# Reading the swaps in a minibinder against a VapC ribonuclease

The target is a VapC toxin family PIN domain ribonuclease from Thermoprotei: MSKLLFDASSLIYALKLKKIDLLYGSYVQQLTIYEALNAIWKETYLTKTLNPEETNKIIDVIKDILEYVTILTISTKETRIFEKAIELGITVYDASYIVLAEENNLTLVTEDNKLKEKAEKIVKTKTIKDLVKTS

The starting minibinder has 69 residues: NEAEMDAEADRALAEFIASIERRHGRPPDKKARRFFRKILREVVEFVGPFLEIYYLASGLTPEEAERAQ

Here is the predicted structure of the unmutated complex.
Amino acid sequence: MSKLLFDASSLIYALKLKKIDLLYGSYVQQLTIYEALNAIWKETYLTKTLNPEETNKIIDVIKDILEYVTILTISTKETRIFEKAIELGITVYDASYIVLAEENNLTLVTEDNKLKEKAEKIVKTKTIKDLVKTS
Amino acid sequence: NEAEMDAEADRALAEFIASIERRHGRPPDKKARRFFRKILREVVEFVGPFLEIYYLASGLTPEEAERAQ
């Protein structure tokens, strides 16, 4: 059974679809946490589609999920991430997901089509729909 | 509606148990079941409906909404 690395897009989408079973025992990186918080901040501060009570509940859910996943760090992988970003013409943020997935033998789970196109040439890459379809 | 939420939670729990068995080759242990009960109630009661309604109303996927800013 392959182990899963989620980015913020797939983490949030799993919550939307109530597929939290996919998250249990899975992986994220510290960047994922910043990205998820920033997405919530945009919905609260910029678009104002969330109020503070809703925001707090979503943050609490994320905090609880984080107790049951492995949070990866890029420590010792900085050069490889930079080189991969140059090689593929992508950001270091996107490259970090590819390098972490590759080095830890993880399947990258993302809803970002641009990341998926670049990553699937190197590591197993799936969307949430891909995971639900094979179950 | 408390009865509808309880019924939805029961179905979600059954799906969770089946999914864990498929992924890990055995039923969920106490830790996995505790994780699911805690998180699912929060998602069903408070978080999921807001996320679902928001993205449907905007016509954007979560990623598209994020990129629009």
């Amino acid at each position: 059974m392959s182990k899963l690395l989620f980015d913020a897009s797939s983490l949030i989408y799993a919550l939307k679809l109530k597929k939290i079973d996919l998250l249990y025992g899975s992986y994220v990186q510290q960047l994922t946490i910043y990205e998820a918080l920033n997405a919530i901040w945009k919905e609260t501060y910029l678009t104002k589609t969330l109020n503070p009570e809703e925001t707090n509940k979503i943050i609490d859910v994320i905090k609880d999920i984080l107790e049951y996943v492995t949070i990866l760090t890029i420590s010792t992988k900085e050069t490889r991430i930079f080189e991969k970003a140059i090689e593929l013409g992508i950001t270091v943020y996107d490259a970090s997901y590819i390098v972490l997935a590759e080095e830890n033998n993880l399947t990258l789970v993302t809803e970002d089509n641009k990341l998926k196109e670049k990553a699937e040439k190197i590591v197993k890459t799936k969307t949430i729909k891909d995971l639900v379809k094979t179950s | 509606n408390e009865a509808e939420m309880d019924a939805e939670a029961d179905r979600a729990l059954a799906e969770f148990i089946a999914s864990i068995e498929r992924r890990h080759g055995r039923p969920p242990d106490k830790k996995a079941r505790r994780f699911f009960r805690k998180i699912l109630r929060e998602v069903v009661e408070f978080v999921g409906p807001f996320l679902e309604i928001y993205y449907l109303a905007s016509g954007l996927t979560p990623e598209e909404a994020e990129r629009a800013q």

The site is mostly helical. The target offers nonpolar side chains such as I12, I20, I40 and I58, the rings of Y24 and Y68, positive charges such as K16, K18 and K57, and negative ones such as E43, D60, D64 and E67. The starting binder has no reliably modelled position on this surface.

All structures and binding effects here are computed, not measured. Each variant is made from the running best and compared with it, and residues belong to the binder unless marked as the target's.

## Y54→L/Y55→R/P62→R/E63→L

What follows from replacing two tyrosines in helix 2 and two residues in helix 3?

Prediction: binding is essentially unchanged, so the start remains the running best. L54 lies against target I12, I40, E43 and I58, but R55 only grazes the surface, and R62 and L63 find no lasting partner. A plausible nonpolar contact does not guarantee a better design.

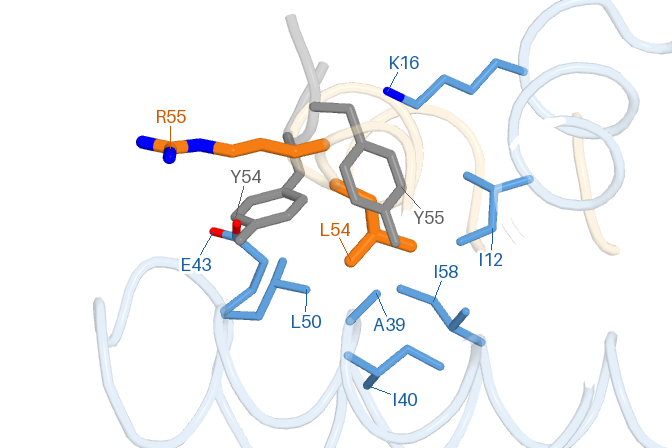
Y54→L/Y55→R near target I12, I40, E43 and I58, with old side chains gray, new ones orange and target residues blue. Each close-up shows one of several predicted models, with close polar atoms joined by dashes; some don't hold up in repeat predictions, and the text doesn't count them.

## V47→E/F50→L/S58→L

How does helix 2 fare with a glutamate and two leucines?

Prediction: a large gain in binding, making this the running best. Where the start had no dependable pose, E47 forms a salt bridge with target K18, L50 rests on target L15 and K16, and L58 meets target S9, E111 and D112. Charge pairing and packing plausibly anchor the helix together, though no single swap can take the credit.

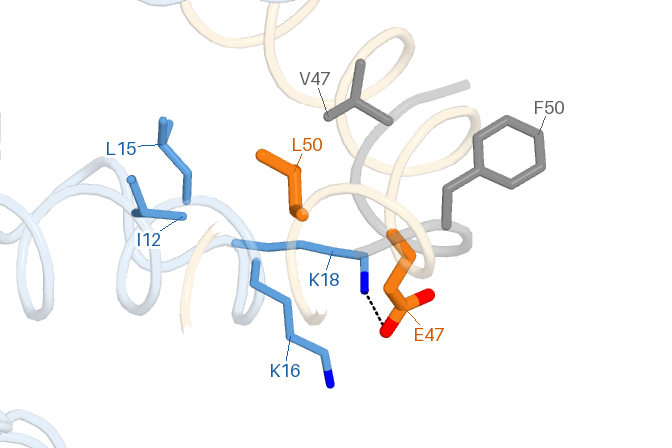
V47→E/F50→L beside target I12, L15, K16 and K18.

## K38→Y/L40→Y/L50→Y

What if three positions in helix 2 become tyrosine?

Prediction: affinity is expected to fall sharply. K38 had paired with target D64, L40 had touched target K18, and L50 had met target L15 and K16. Now the binder cannot be placed reliably, perhaps because a charge pair disappears while bulky rings replace two leucines.

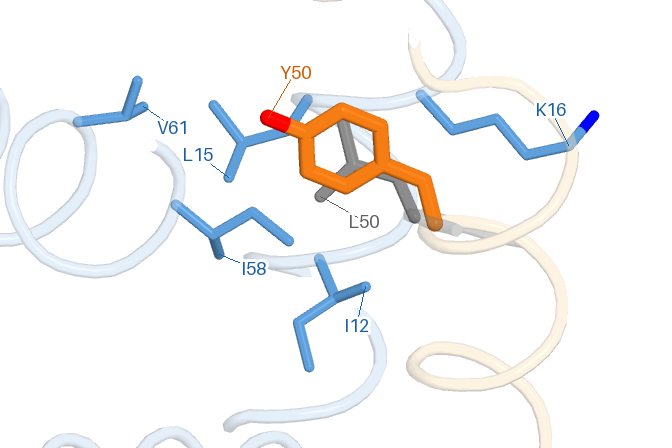
L50→Y among target I12, L15, K16, I58 and V61.

## I20→L/L40→V/V44→M/I53→E

Suppose three nonpolar swaps across helices 1 and 2 accompany a glutamate at 53. What then?

Prediction: a large loss of binding. I53 had nestled among target I12, A39, I40, E43 and I58, whereas E53 makes only a backbone hydrogen bond to target E43. The binder shifts, and V40 loses target K18. Putting a charge into a largely nonpolar patch is a likely cost.

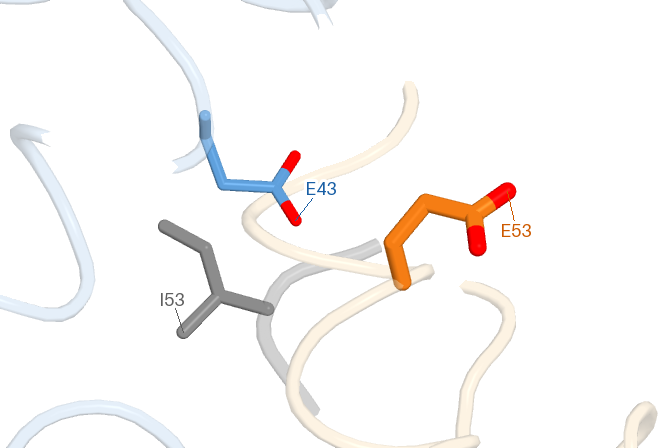
I53→E next to target E43.

## R23→P/Y54→L

What do proline in helix 1 and leucine in helix 2 do together?

Prediction: they greatly diminish modelled binding and leave no trustworthy pose. R23 had hydrogen-bonded to the target backbone at D21 and Y24, while Y54 covered target S9, I12, Y13 and E111. Proline cannot donate those bonds and may distort the helix, and leucine offers less surface than tyrosine.

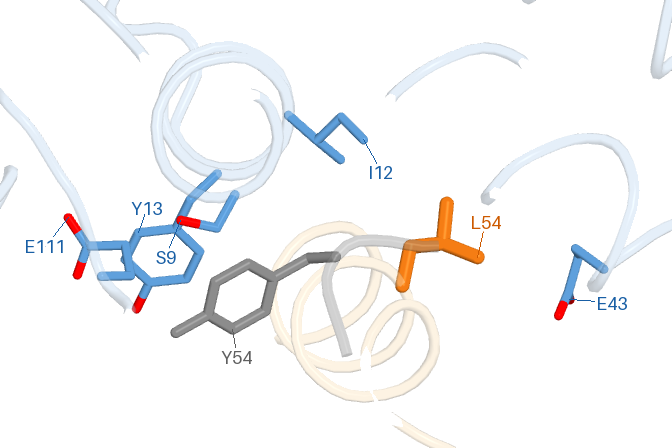
Y54→L with target S9, I12, Y13 and E111.

## R23→E/F35→L/I39→Q/L58→M

Where does a charge reversal in helix 1 lead, alongside three swaps in helix 2?

Prediction: to a loss of binding. E23 gives up the arginine's hydrogen bonds and merely brushes target M1. L35 and Q39 keep their predecessors' partners, but M58 loses target D112, and the bridge from E47 to target K18 opens. The missing polar contacts may matter most.

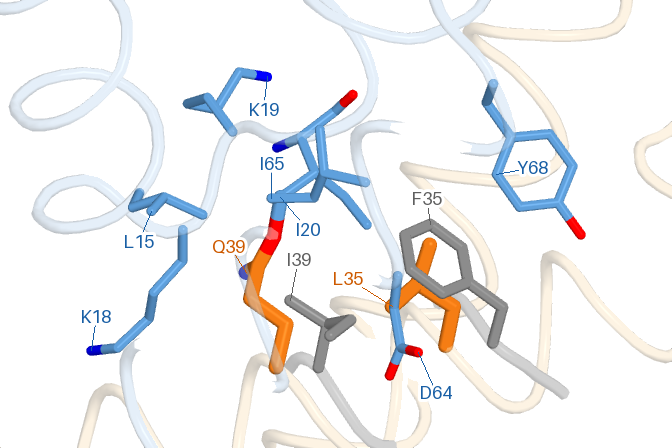
F35→L/I39→Q near target K18, I20, D64, I65 and Y68.

## F36→Y/E52→M

What happens when helix 2 adds a hydroxyl and trades an acid for methionine?

Prediction: the pair is expected to enhance affinity, and both swaps join the running best. Y36 contacts target I20 just as F36 did. E52 had sat close to the like charge of target E43, and M52 keeps that packing without the charge. Relief of repulsion is the likelier explanation, although neither swap is tested alone.

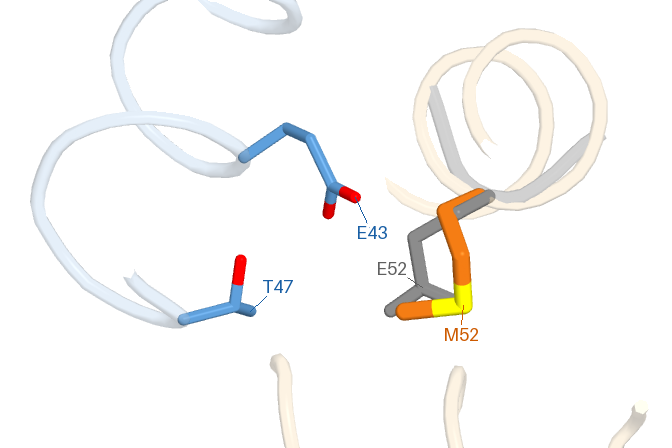
E52→M beside target E43 and T47.

## E45→W/L51→F/Y54→W/L56→E

How does helix 2 respond to three new aromatic side chains and a glutamate?

Prediction: with a steep loss of binding and no settled pose. E45 had paired with target K57, L51 had met target K16, and L56 had lain against target A39, K42 and E43. E56 may recreate repulsion with target E43, while the larger rings may crowd the interface.

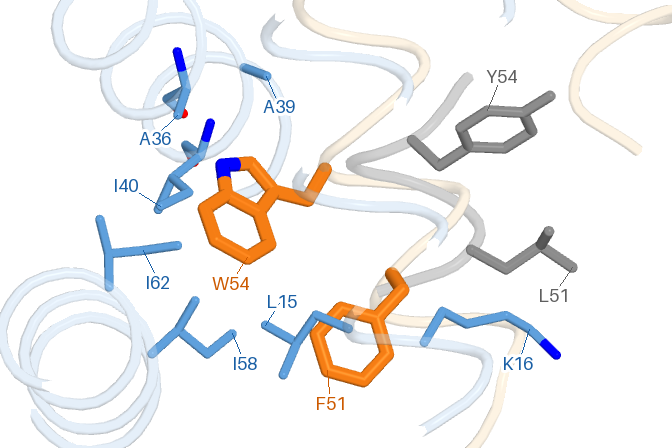
L51→F/Y54→W with target L15, K16, A39, I40 and I58.

## F35→K

What does lysine alone do in place of a helix 2 phenylalanine?

Prediction: it boosts modelled binding and is carried forward. F35 had leaned on target I20, D64, I65 and Y68. K35 still touches target D64 and Y68 and forms salt bridges with target D64 and E67. Elsewhere, E8 pairs with target K18. This swap is isolated, so it earns the credit: a positive charge apparently suits this acidic edge better than a ring.

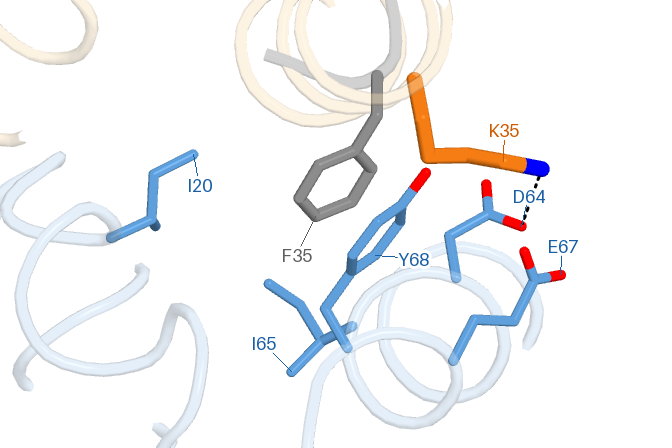
F35→K among target I20, D64, I65, E67 and Y68.

## E8→K/P28→D/K31→E/A32→G

What comes of reversing a charge in each of the first two helices, putting aspartate in the loop between them and glycine at 32?

Prediction: reduced affinity. K8 forfeits the bridge to target K18, G32 loses alanine's contact with target Y24 and Y68, and D28 and E31 have no stable partners. K35 also parts from target D64. Glycine may additionally loosen helix 2.

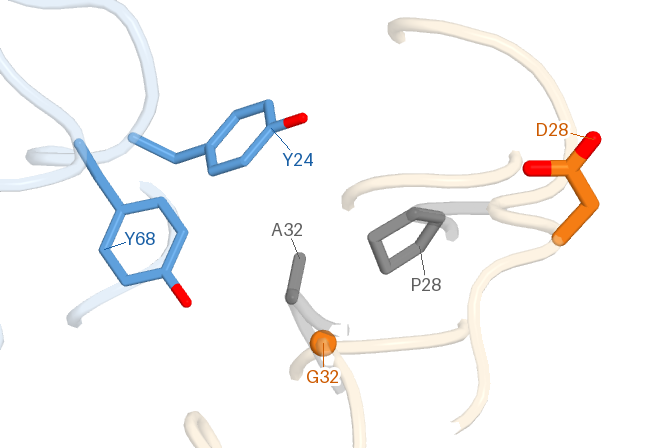
P28→D/A32→G near target Y24 and Y68.

## A32→I/L50→Y/L58→V

What if two side chains in helix 2 grow and a third shrinks?

Prediction: binding diminishes. I32 retains target Y24 and Y68, and Y50 adds target L15 and I58, but V58 no longer reaches target D112 and K38 loses its bridge to target D64. The extra bulk may disturb the fit elsewhere along the helix.

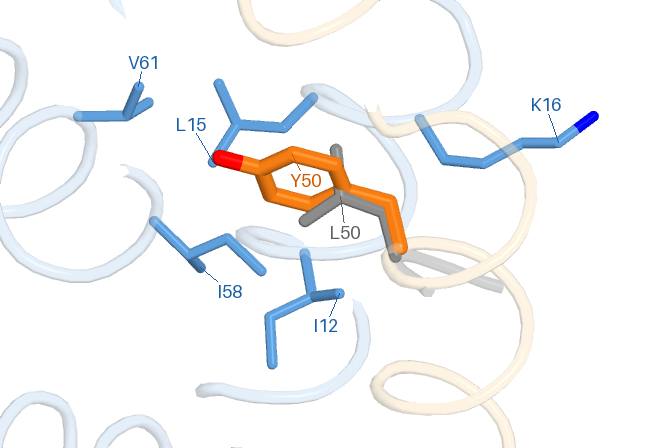
L50→Y beside target I12, L15, K16, I58 and V61.

## R23→K/A32→L/L40→M/Y54→F

Do four fairly conservative swaps across helices 1 and 2 make a difference?

Prediction: yes, they are expected to reduce affinity. K23 lacks the arginine's hydrogen bond to the backbone of target D21, and S19 loses its bond to that residue too. L32, M40 and F54 keep the same partners, so the contacts hint at a looser helix 1 but say little about those three swaps.

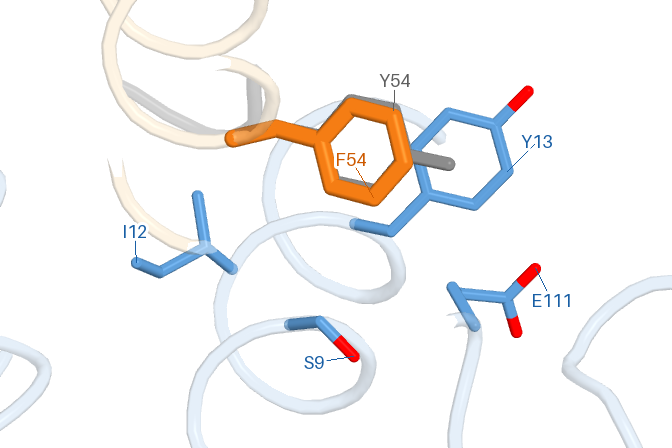
Y54→F against target S9, I12, Y13 and E111.

## F16→W/A32→V/F46→K/I53→V

How does tryptophan in helix 1 combine with two valines and a lysine in helix 2?

Prediction: a large loss of binding. F46 had stretched across target E54, K57 and I58, whereas K46 brings a like charge up to target K57. The shorter V53 loses target I58, and V32 loses target Y24. Repulsion and thinner packing probably outweigh W16's added contact with target I20.

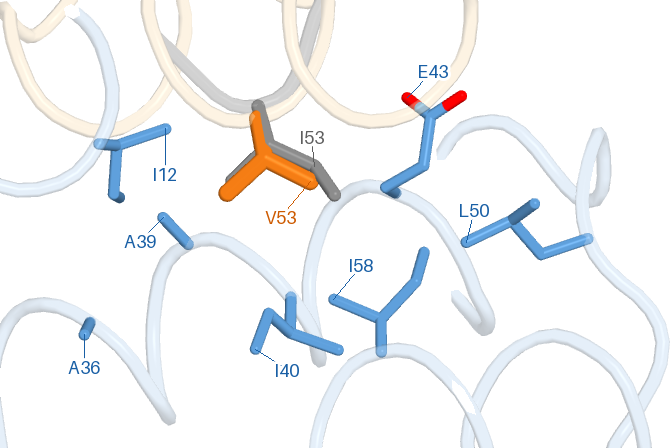
I53→V among target I12, A39, I40, E43 and I58.

## I20→W/I39→H/L40→E/I53→V

What happens when three isoleucines and a leucine in helices 1 and 2 are replaced?

Prediction: affinity drops substantially. V53 again falls short of target I58, W20 loses target D21, and E40 only skims target K18 where leucine had covered target K18 and I20. H39 gains a hydrogen bond to target D64, seemingly too little to repay the lost packing.

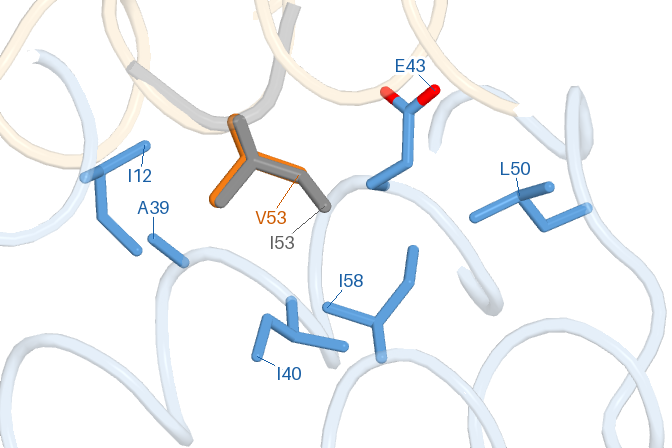
I53→V with target I12, I40, L50 and I58.

## K35→Y/L40→W/Y54→W

What do a tyrosine and two tryptophans bring to helix 2?

Prediction: they strongly diminish modelled binding. Y35 stays beside target D64 and E67 but cannot form lysine's salt bridges. W40 makes only glancing contact with target K18 and I20, and E8 loses target K18. W54 adds a hydrogen bond to the backbone of target S9, which appears not to compensate.

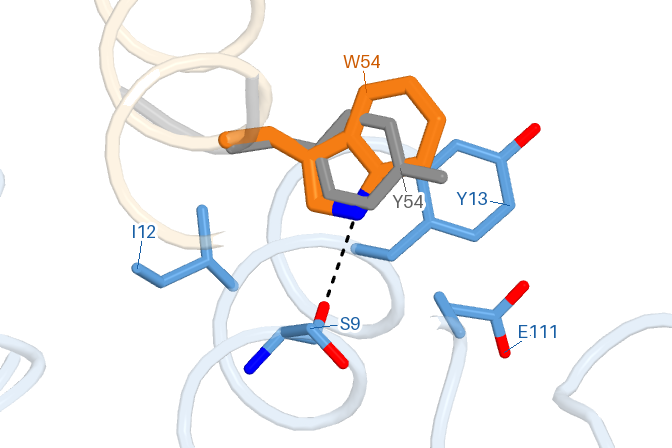
Y54→W beside target S9, I12, Y13 and E111.

## F16→V/Y36→F/E42→R/V43→I

Suppose 16 shrinks in helix 1, while in helix 2 position 36 sheds its hydroxyl, 42 reverses charge and 43 grows. What results?

Prediction: a gain in binding, and all four swaps enter the running best. E42 had simply touched target V61. R42 keeps that contact, bridges to target D60 and hydrogen-bonds to the backbone of target K57. I43 adds target K16, V16 trades target Y24 for target I20, and F36 loses target I65. Arginine's reach and charge offer an appealing explanation, though its effect is not isolated.

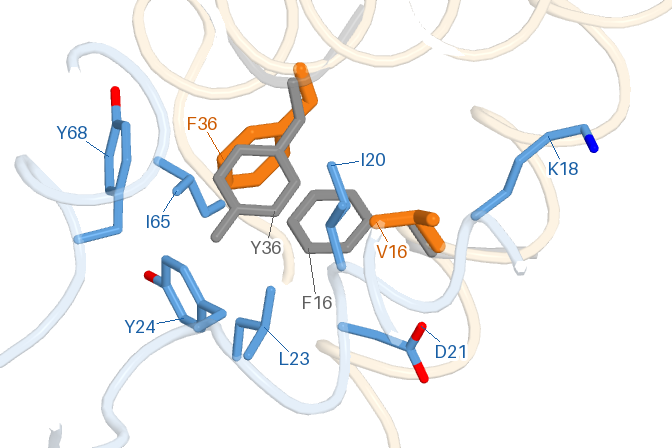
F16→V/Y36→F near target I20, D21, Y24, I65 and Y68.

## P49→Y

Does it matter if the proline within helix 2 becomes tyrosine?

Prediction: binding stays about level, and the running best keeps P49. Y49 preserves contact with target L50, adds target E43 and hydrogen-bonds to the backbone of target T49. E47 gains a bridge to target K16 while E45 loses one to target K57, so the changes may cancel.

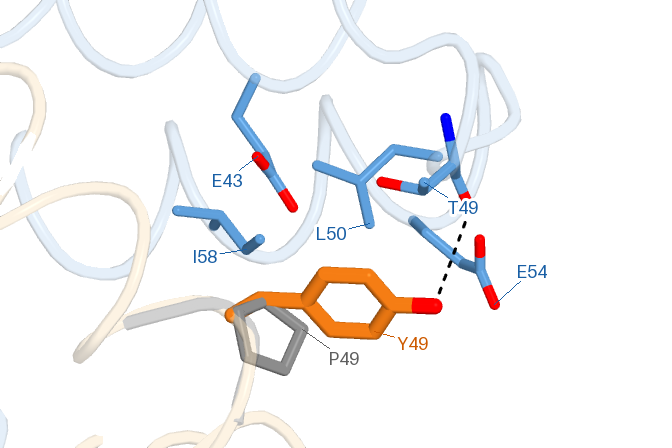
P49→Y beside target E43, T49 and L50.

## F36→E/L40→Y/P49→M/M52→K

How does helix 2 fare with two new charges, a tyrosine and a methionine?

Prediction: affinity is expected to be much reduced. K52 does form a salt bridge with target E43, M49 also reaches that residue, and E36 hydrogen-bonds to target Y68. Yet E36 loses target Y24 and Y40 loses target I20. The new polar bonds may not cover the cost of a charge beside nonpolar target I20.

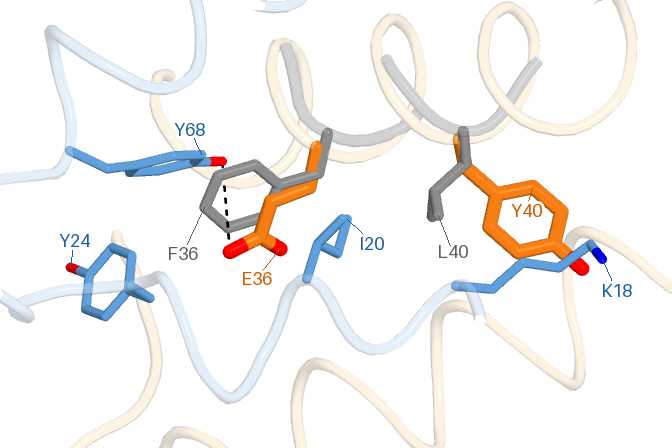
F36→E/L40→Y with target K18, I20, Y24 and Y68.

## I20→H/R42→L/I53→L/A57→G

What about histidine in helix 1, with two leucines and a glycine in helix 2?

Prediction: a large loss of binding. L42 surrenders the bridge to target D60 and the hydrogen bond to target K57. L53 misses target I58, and G57 scarcely meets target A8, where alanine had rested. H20 gains a hydrogen bond to target D21, apparently not enough to offset these losses.

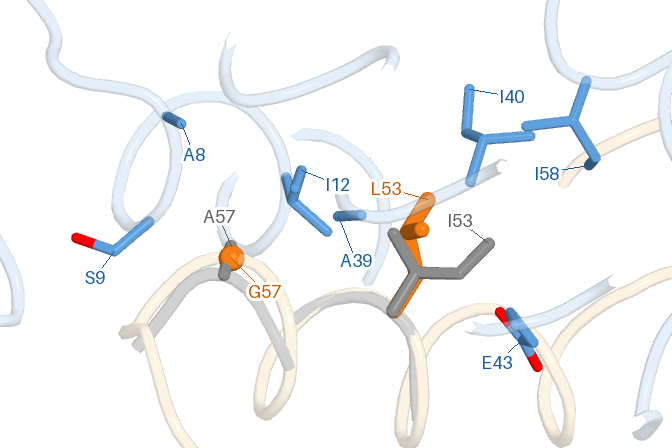
I53→L/A57→G among target A8, I12, A39, I40 and I58.

## What this target asks of a binder

The overall best design is: NEAEMDAEADRALAEVIASIERRHGRPPDKKARRKFRKILRRIVEFEGPLLMIYYLALGLTPEEAERAQ

It carries F16→V/F35→K/E42→R/V43→I/V47→E/F50→L/E52→M/S58→L, with position 36 back at phenylalanine. It is predicted to bind far better than the start, through a confidently modelled interface.

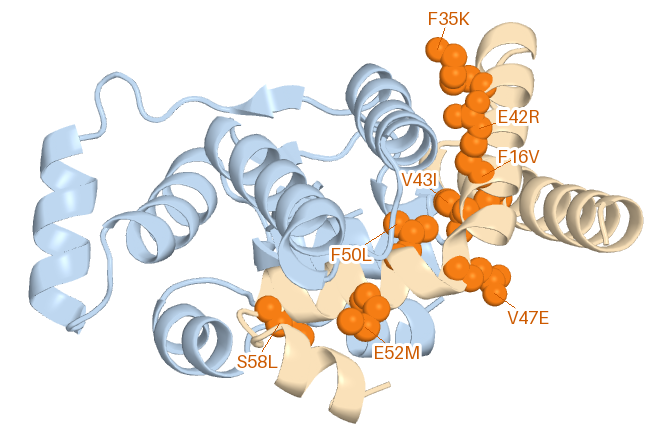
The whole final complex, with the target pale blue, the binder pale orange and side chains that differ from the start as orange spheres.

The predictions favor an interface carried by helix 2, supported by V16, S19, I20, R23 and H24 of helix 1 around target M1, D21 and Y24. Because most swaps come in groups, these preferences are largely inferences.

For packing, they favor moderately sized nonpolar side chains: I39 and L40 at target I20, I43 and L50 at target K16, L58 reaching target D112, and I53 among target I12, I40 and I58. Every replacement tried at 53 loses target I58. Rings suit F36, F46 and Y54, and neutral M52 suits the spot beside target E43. Position 49 accepts proline or tyrosine.

For charge, they favor K35, K38 and R42 facing target D60, D64 and E67, with the clearest evidence for K35. Glutamates suit positions 8 and 47, facing target K18, and 45, facing target K57.

They disfavor acids in the packed positions 36, 40, 53 and 56, like charges face to face, glycine at 32 or 57, replacing R23, and bulkier rings at 40, 50 or 54. An added hydrogen bond or salt bridge seldom improves predicted binding when existing packing is given up across several positions.